# An antibody Fv against the toxin HigB-1

An arginine near the end of a helix on the bacterial toxin HigB-1 was where both chains of our antibody Fv met their target. Every verdict on binding here came from a predicted interface score, so structures and outcomes alike were computed rather than measured.

The target: MIHSFKDARLENLFRQGKHQAGLPTEITESIISRLAVIHSATTVKDLTSNSLRYEKLPMTRNKYSSVRVNSKYRLFFTWNDGAHDVHLSAHNYKSLLN

The starting design: VH: EVQLVESGGGLVQPGRSLRLSCAASGFLFKYFDMNWVRQAPGKGLEWVSGINNDGSSTSYADSVQGRFTISRDNGKNSLYLQMNSLRAEDTALYFCAKAHRSPYGNEGIDVWGQGTMVTVSS VL: QSELTQPRSVSGSPGQSVTISCTGSSSNIGGGNSVHWYQQHPGKAPKLLISGDKPYDSGVPDRFSGSKSGNTASLTISGLQAEDEADYYCQSYDSSLGILVFGTGTDVTVL

Predicted complex (target, then binder):
């Protein structure tokens, strides 16, 4: 289940299904599809049985996980009995090292 | 703009059938649960039926179970209600209703249509 | 039981606070399920006002708030205004029946 979003645009897309200004329109359906899979997951194993390219990020001491949206974008989150702080990032998980 | 536009209401005799339609636009229809909610003249809101996003799960109020069938066509962004064996107590304004998603899995209805009137009278 | 109990009507003067109760059971409100509140003006479709304990979106005035305890939820309108005169419905999910349940509705009058 998704417990929180770091990005209000993702929260609004998830809750309402409306196009959000500032999200790439070409990937909006892929984003909501990945959010639906993350939301239906009860354990991280549910994410690894899909073709989502799930990763725990060793550079963050495995605090952060991600799933692929496309070649440019991934969804990032922490996992504690569900997903927290869900957000979209293009290529850069260096901001997660702080 | 999110819109739900109902159609197919009208005056029918008891025992007859009617099919309601709802055209949805402005949101990613296939990812959201949909509902029918009715309101008899001068009365409150009554939930009638619900269908999940891919149509694999349906539910019905006891008052309509076995007589009404909810369905959806995600390719046409459309929701339907087949109403068979209509009774006078089914007379109401019927709303197409979109559920929002909640982190806690408890649905509220964030978008309503304007409704289509069904009158069942001799 | 497929409905939640609300008072038939409540009233208040402009600027006062009013509270609408919504009472269910352990299979719905008392089971930890969220309570939603809808405002309906005459001749209009209902509008989602409160989802859980908070206004649903930025279009809902912050004078509207929700709370729940046990089997009972409450909608509070702080600083009542003339446009708040409408019918109000609560709604929850019933886990035993797997259905949505609405409250009986409350007519709010601004004196």
């Amino acid at each position: 289940m998704i417990h929180s979003f770091k990005d209000a645009r993702l929260e609004n897309l998830f809750r309402q299904g409306k196009h959000q200004a500032g999200l790439p329109t070409e990937i909006t359906e892929s984003i909501i599809s990945r959010l639906a899979v993350i939301h239906s997951a009860t354990t991280v194993k549910d994410l690894t049985s899909n073709s989502l390219r799930y990763e725990k990020l060793p550079m963050t001491r495995n605090k952060y996980s991600s799933v692929r949206v496309n070649s440019k974008y991934r969804l990032f989150f922490t996992w504690n009995d569900g997903a927290h702080d869900v957000h979209l990032s293009a290529h850069n998980y260096k901001s997660l090292l702080n | 703009e999110v819109q739900l536009v109902e159609s197919g209401g009208g005056l029918v005799q008891p025992g007859r059938s009617l099919r309601l339609s709802c055209a949805a636009s402005g949101f990613l229809f296939k990812y959201f649960d949909m509902n029918w909610v009715r309101q008899a003249p001068g009365k409150g809101l009554e939930w009638v039926s619900g269908i999940n996003n891919d149509g694999s799960s349906t539910s019905y109020a006891d008052s309509v179970q076995g007589r009404f069938t909810i369905s959806r066509d995600n390719g046409k962004n459309s929701l339907y209600l087949q109403m068979n064996s209509l009774r006078a107590e089914d007379t109401a304004l019927y709303f197409c209703a979109k559920a929002h998603r909640s982190p806690y899995g408890n649905e509220g209805i964030d978008v309503w249509g304007q409704g289509t009137m069904v009158t069942v009278s001799s | 039981q497929s409905e939640l109990t609300q008072p038939r009507s409540v009233s208040g003067s402009p600027g006062q606070s009013v509270t609408i109760s919504c009472t269910g059971s352990s299979s719905n409100i008392g089971g930890g399920n969220s309570v939603h509140w809808y405002q309906q003006h005459p001749g209009k479709a209902p509008k989602l006002l409160i989802s859980g304990d908070k206004p649903y979106d930025s279009g809902v005035p912050d004078r509207f708030s929700g709370s729940k305890s046990g089997n009972t939820a409450s909608l509070t309108i702080s600083g009542l205004q003339a446009e708040d005169e409408a019918d109000y419905y609560c709604q929850s999910y019933d886990s035993s029946l797997g259905i949505l349940v609405f409250g009986t509705g409350t007519d709010v009058t601004v004196l």

Numbering ran sequentially along each chain, and that arginine was target R15. Heavy R101 and light Y56 hydrogen-bonded to it through their backbones. Just beyond it, heavy K98 bonded to the backbone of target Q16, heavy L28 paired backbones with target G17, and heavy F32 lay across the whole stretch. On a neighbouring helix, heavy K30 formed a salt bridge with target E29, while heavy Y31 hydrogen-bonded to that glutamate and rested against target I32.

Each variant was built from, and compared with, the best design so far, which we called the baseline.

## Heavy Y31F, F32S and R101Y

With heavy Y31F, F32S and R101Y together, predicted binding was greatly reduced, and the complex could not be modelled reliably. The variant removed the hydroxyl bonded to target E29 and the ring covering target R15 to G17, and changed the side chain against target F14. We could not apportion the blame.

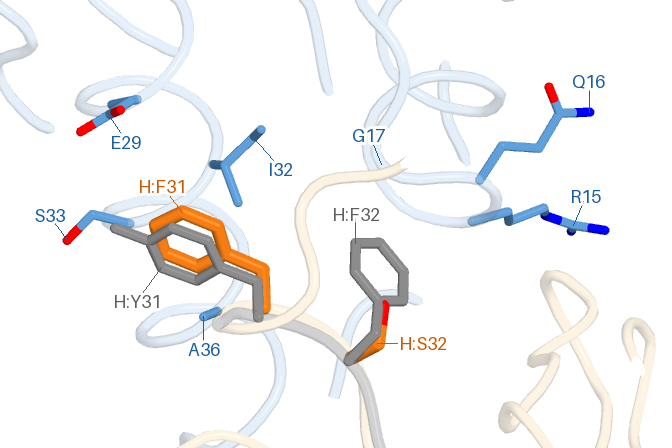
Heavy Y31F and F32S near target R15 to G17, E29 and I32, with old side chains gray, new ones orange and target residues blue. Only one of the repeated predictions is pictured each time, with dashes for its possible hydrogen bonds; some don't hold up in repeat predictions, and the text doesn't count them.

## Heavy L28N, F32Y and S102L

Heavy L28N, F32Y and S102L made a variant far inferior by the score, again with no dependable placement. Asparagine put a polar group where leucine had met the hydrophobic target I32, and tyrosine added a hydroxyl to a closely packed ring. Either could have hurt, as could extra bulk near target H39.

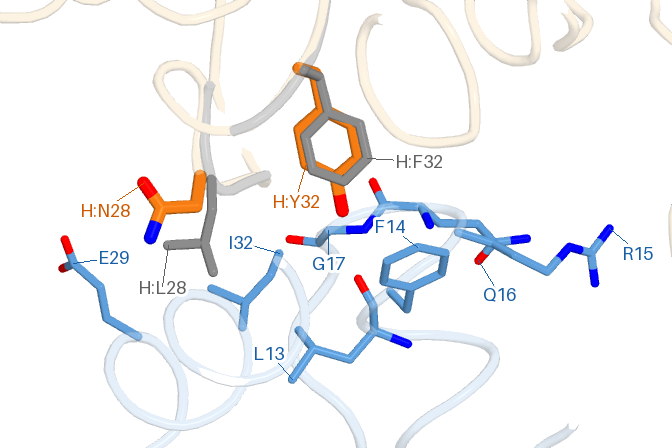
Heavy F32Y and L28N, laid onto the earlier design's pose, near target R15 to G17 and I32.

## Heavy Y104N and G105N

The pair heavy Y104N and G105N was predicted to be beneficial and entered the baseline. Neither position touched the target steadily, before or after, so the contacts did not explain the gain. An effect on the shape of CDR-H3 was one possibility.

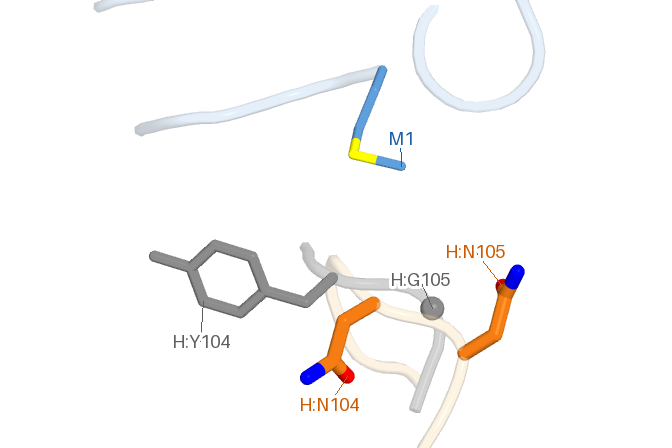
Heavy Y104N and G105N, with target M1.

## Heavy K98D

Heavy K98D alone was predicted to be strongly deleterious, leaving no trustworthy model of the complex. Lysine had donated a hydrogen bond to the backbone of target Q16. Aspartate, shorter and negatively charged, could not do that job, which probably accounted for much of the loss.

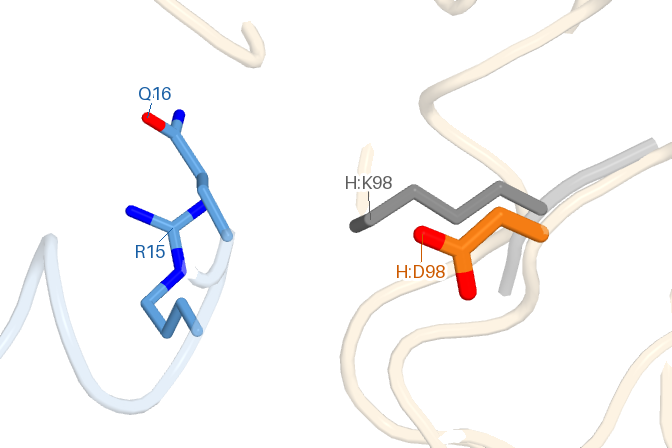
Heavy K98D, laid onto the earlier design's pose, beside target R15 and Q16.

## Heavy N52K, R101F and E107Q

Next came heavy N52K, R101F and E107Q, and predicted binding was reduced. Heavy F101 kept the backbone bond to target R15 and the contact with target F14, while trading target A36 for packing against target R15 and H39. The other substituted positions stayed out of steady contact, so the cause remained unclear.

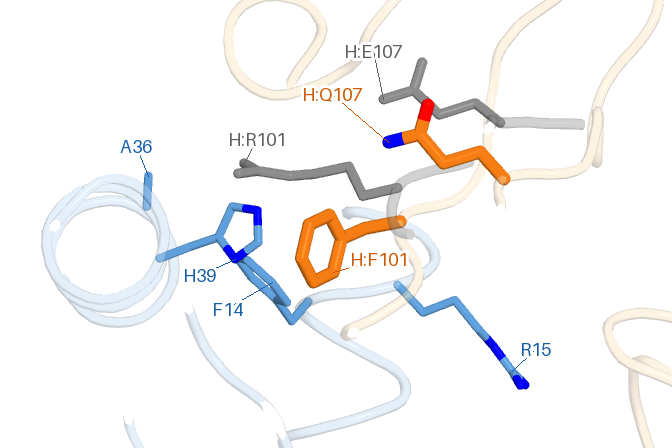
Heavy R101F and E107Q, with target F14, R15, A36 and H39.

## Heavy F27Y

Heavy F27Y left predicted binding essentially unchanged, and the baseline stood. Phenylalanine had rested on target G17, whereas tyrosine only brushed target Q16 to K18. The exact fit of this ring seemed to matter little.

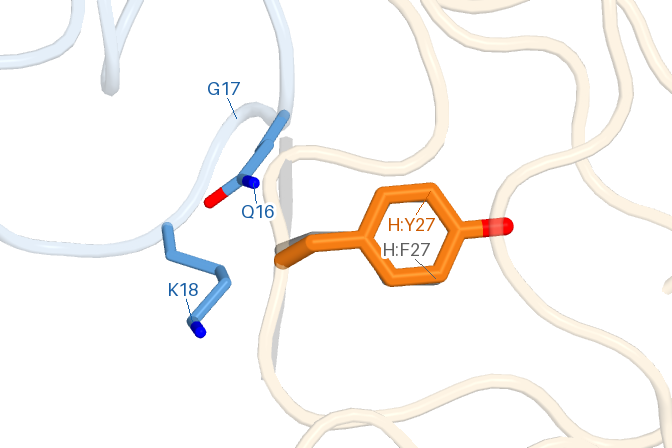
Heavy F27Y beside target Q16, G17 and K18.

## Heavy H100N

The substitution heavy H100N was predicted to be deleterious. Histidine and asparagine both merely grazed target R15, so the contacts offered no explanation. Perhaps the histidine helped to support its own loop.

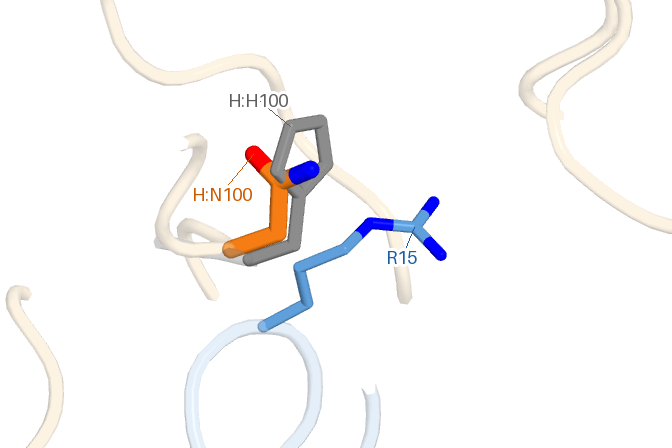
Heavy H100N beside target R15.

## Heavy D110E

Heavy D110E was inferior by the score. Aspartate had skimmed target R15 and Q16. The longer glutamate settled against target Q16, but light Y56 lost its backbone hydrogen bond and its packing with target R15. An extra methylene on one chain had apparently disturbed the other.

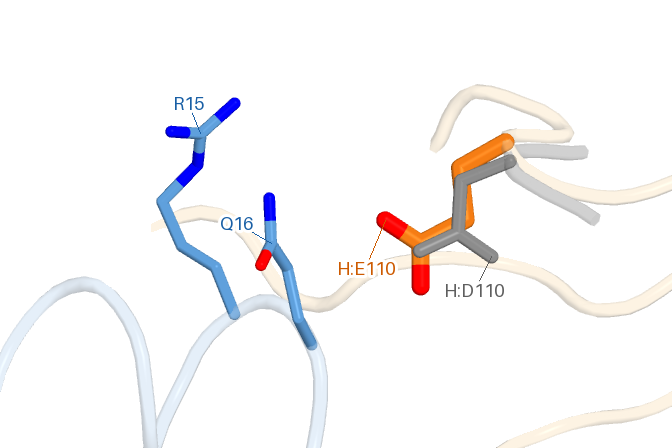
Heavy D110E beside target R15 and Q16.

## Heavy Y31F and F32A

Combining heavy Y31F with F32A reduced predicted binding. Heavy F31 still lay against target E29 and I32, though no longer target S33. Heavy A32, however, kept none of the old ring's contacts with target R15 to G17 and I32. That seemed the likelier cost, and new packing of heavy L28 on target G17 did not make up for it.

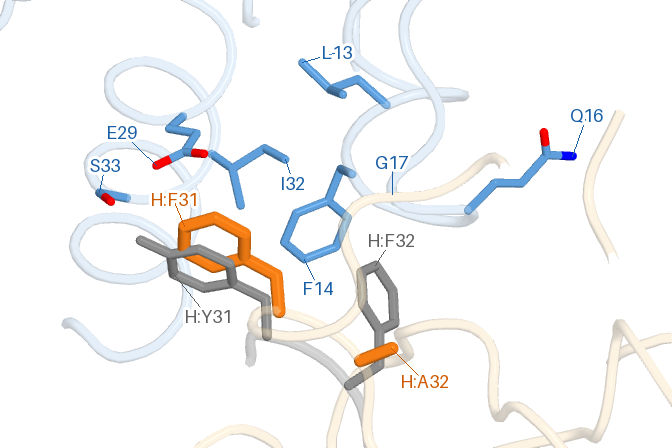
Heavy Y31F and F32A near target Q16, G17, E29, I32 and S33.

## Heavy L28Y

With heavy L28Y, predicted binding was improved, and this variant became the baseline. The backbone bond to target G17 survived, and where leucine had reached only target I32, tyrosine spread across target T28, E29 and I32. Heavy F32 gave up its own contact with that isoleucine, but broader coverage of the helix apparently outweighed the loss.

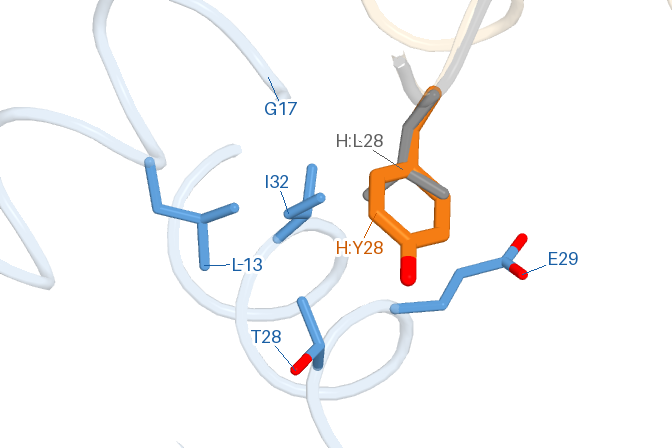
Heavy L28Y with target L13, G17, T28, E29 and I32.

## Heavy S102E

Heavy S102E was predicted to be neutral, so the baseline stayed. Serine had hardly reached target F14 and H39, while glutamate lay against target R15 and formed a salt bridge with it. Why no gain? Possibly the attraction only repaid the cost of pulling water away from the charges.

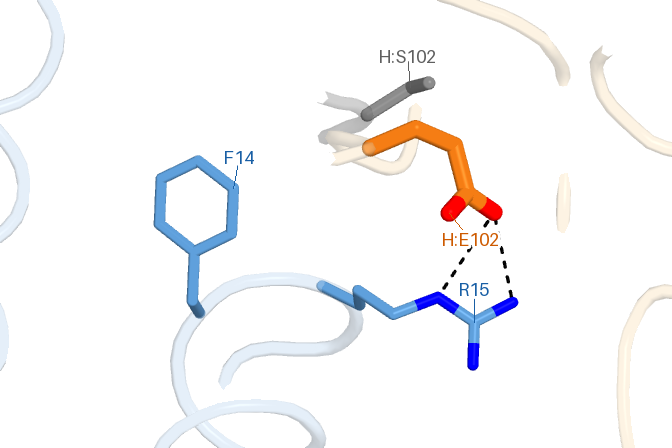
Heavy S102E beside target F14 and R15.

## Heavy R101S

After heavy R101S, predicted binding was about the same, and the substitution was not kept. Serine preserved the backbone pairing with target R15 and the contact with target F14, adding a hydrogen bond to the latter's backbone. This suggested that the main chain mattered more here than arginine's length or charge.

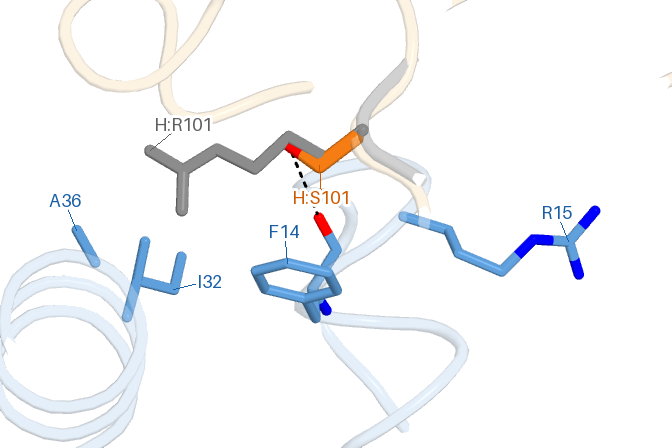
Heavy R101S with target F14, R15, I32 and A36.

## Heavy Y28H and F32Q, light D57S

Heavy Y28H and F32Q with light D57S sharply reduced predicted binding. Heavy H28 lost the helix and the bond to target G17, touching target K18 instead. Heavy Q32 exchanged the ring's packing for a hydrogen bond to the backbone of target Q16. Heavy Y31 also lost its bond to target E29, and light Y56 let go of target R15. Light position 57 made no steady contact either way, so the heavy substitutions were the likelier cause.

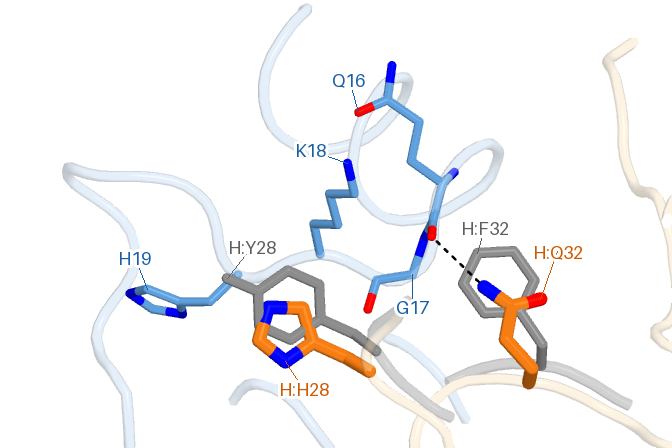
Heavy Y28H and F32Q, with the old binder laid onto the new pose, near target Q16 to H19.

## Heavy Y31F and P103R

The variant carrying heavy Y31F and P103R was level with the baseline by the score and was set aside. Heavy F31 retained packing with target E29 and I32, but lost the hydrogen bond and the contact with target S33. Heavy R103 traded proline's contact with target H3 for glancing ones, while heavy Y28 gained target L13 and H19. The hydroxyl looked dispensable, although gains and losses might have cancelled.

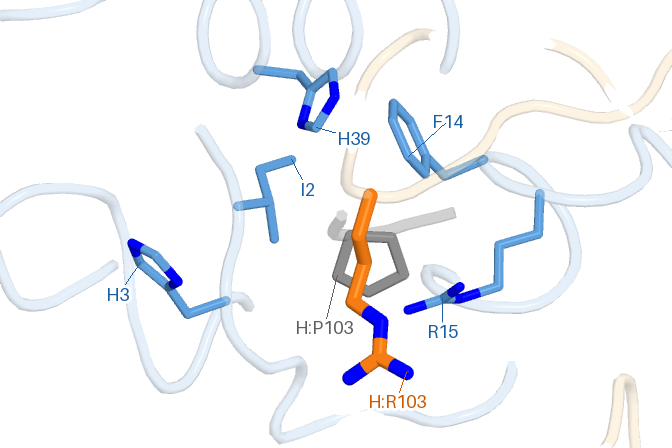
Heavy P103R with target I2, H3, F14, R15 and H39.

## Heavy Y28H and K98E

Together, heavy Y28H and K98E were predicted to be severely deleterious, and no convincing bound arrangement emerged. The variant shrank the ring on the target helix and replaced the donor to target Q16 with an acid. The latter echoed heavy K98D, but neither substitution was isolated here.

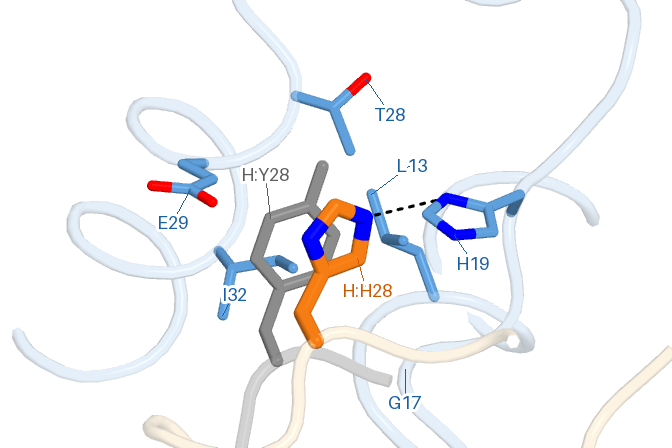
Heavy Y28H with target G17, T28, E29 and I32.

## Heavy Y28T

Heavy Y28T was far inferior by the score, and the Fv could not be placed with confidence. Short and branched, threonine presumably could not span target T28, E29 and I32 as tyrosine had, and may have unsettled the backbone pairing with target G17.

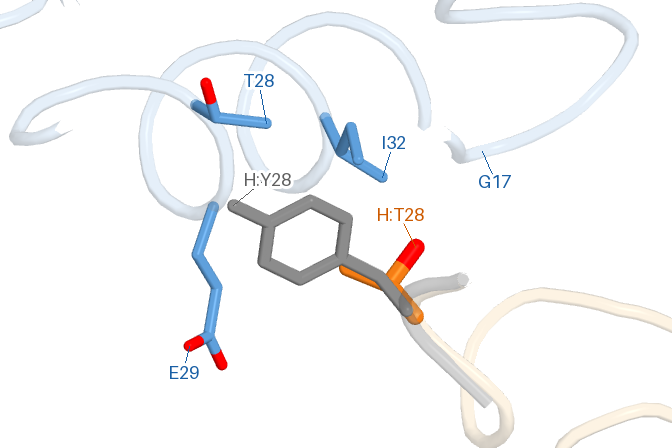
Heavy Y28T with target G17, T28, E29 and I32.

## Heavy Y31S and S102T

With heavy Y31S and S102T, predicted binding was greatly reduced. Heavy S31 only skimmed target I32, forfeiting tyrosine's hydrogen bond and helix packing. Elsewhere, light Y56 shifted its packing from target R15 to Q16, and heavy Y28 gained target L13. Heavy T102 remained as peripheral as serine, so the missing ring was the more plausible cause.

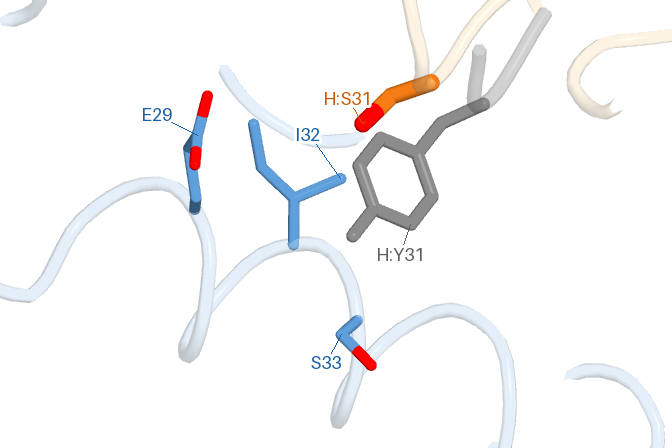
Heavy Y31S beside target E29, I32 and S33.

## Heavy S102E, N105G and E107Q

Heavy S102E, N105G and E107Q gave a variant superior by the score, which became the baseline. Heavy E102 replaced serine's faint contacts with a salt bridge to target R15, and heavy N104 came to rest on target H3. Neither heavy G105 nor Q107 touched the target steadily. Since heavy S102E alone had been neutral, the gain apparently needed at least one of its companions, perhaps through a more flexible loop or less repulsion between its acids.

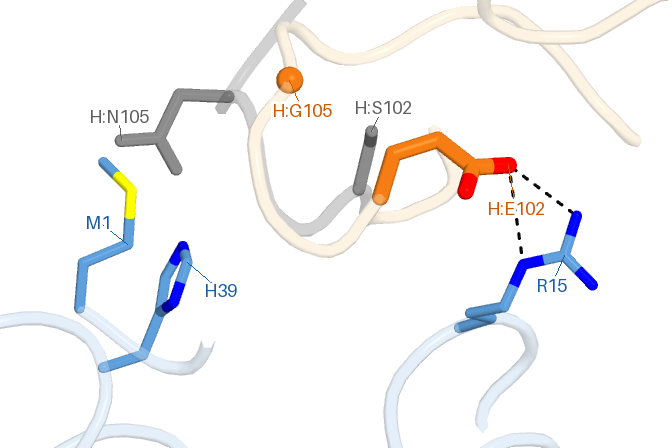
Heavy S102E and N105G with target M1, R15 and H39.

## Heavy L28Y, S102E, Y104N and E107Q together

That variant was the best overall. It carried heavy L28Y, S102E, Y104N and E107Q, with heavy position 105 back at glycine. Predicted binding was greatly improved over the start, although confidence in the modelled interface was only moderate.

The final design: VH: EVQLVESGGGLVQPGRSLRLSCAASGFYFKYFDMNWVRQAPGKGLEWVSGINNDGSSTSYADSVQGRFTISRDNGKNSLYLQMNSLRAEDTALYFCAKAHREPNGNQGIDVWGQGTMVTVSS VL: QSELTQPRSVSGSPGQSVTISCTGSSSNIGGGNSVHWYQQHPGKAPKLLISGDKPYDSGVPDRFSGSKSGNTASLTISGLQAEDEADYYCQSYDSSLGILVFGTGTDVTVL

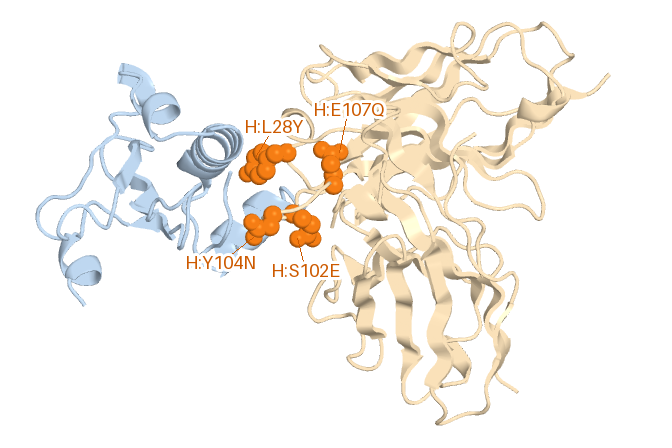
The whole final complex, with the target pale blue, the binder pale orange and side chains that differ from the start as orange spheres.

So what did this target want? The predictions favored aromatic rings in CDR-H1: tyrosine at heavy 28 over target L13, T28, E29 and I32, tyrosine or perhaps phenylalanine at heavy 31 on the helix around target I32, and phenylalanine at heavy 32 across target R15 to G17. They also favored hydrogen bonds to the backbone of that stretch, from the lysine at heavy 98 and the main chain at heavy 28 and 101. At heavy 101, serine served as well as arginine.

Around this core, the best model paired heavy K30 with target E29 and heavy E102 with target R15. Heavy P103 nestled against target H3, F5, F14 and R15, heavy N104 hydrogen-bonded to target H3, and light Y56 held target R15 and Q16.

The predictions argued against an acid at heavy 98, against small or more polar replacements for the CDR-H1 rings, and against even modest changes at heavy H100 and D110. They favored new contacts that left the aromatic packing and backbone bonds in place, though even then an added contact did not guarantee a predicted gain.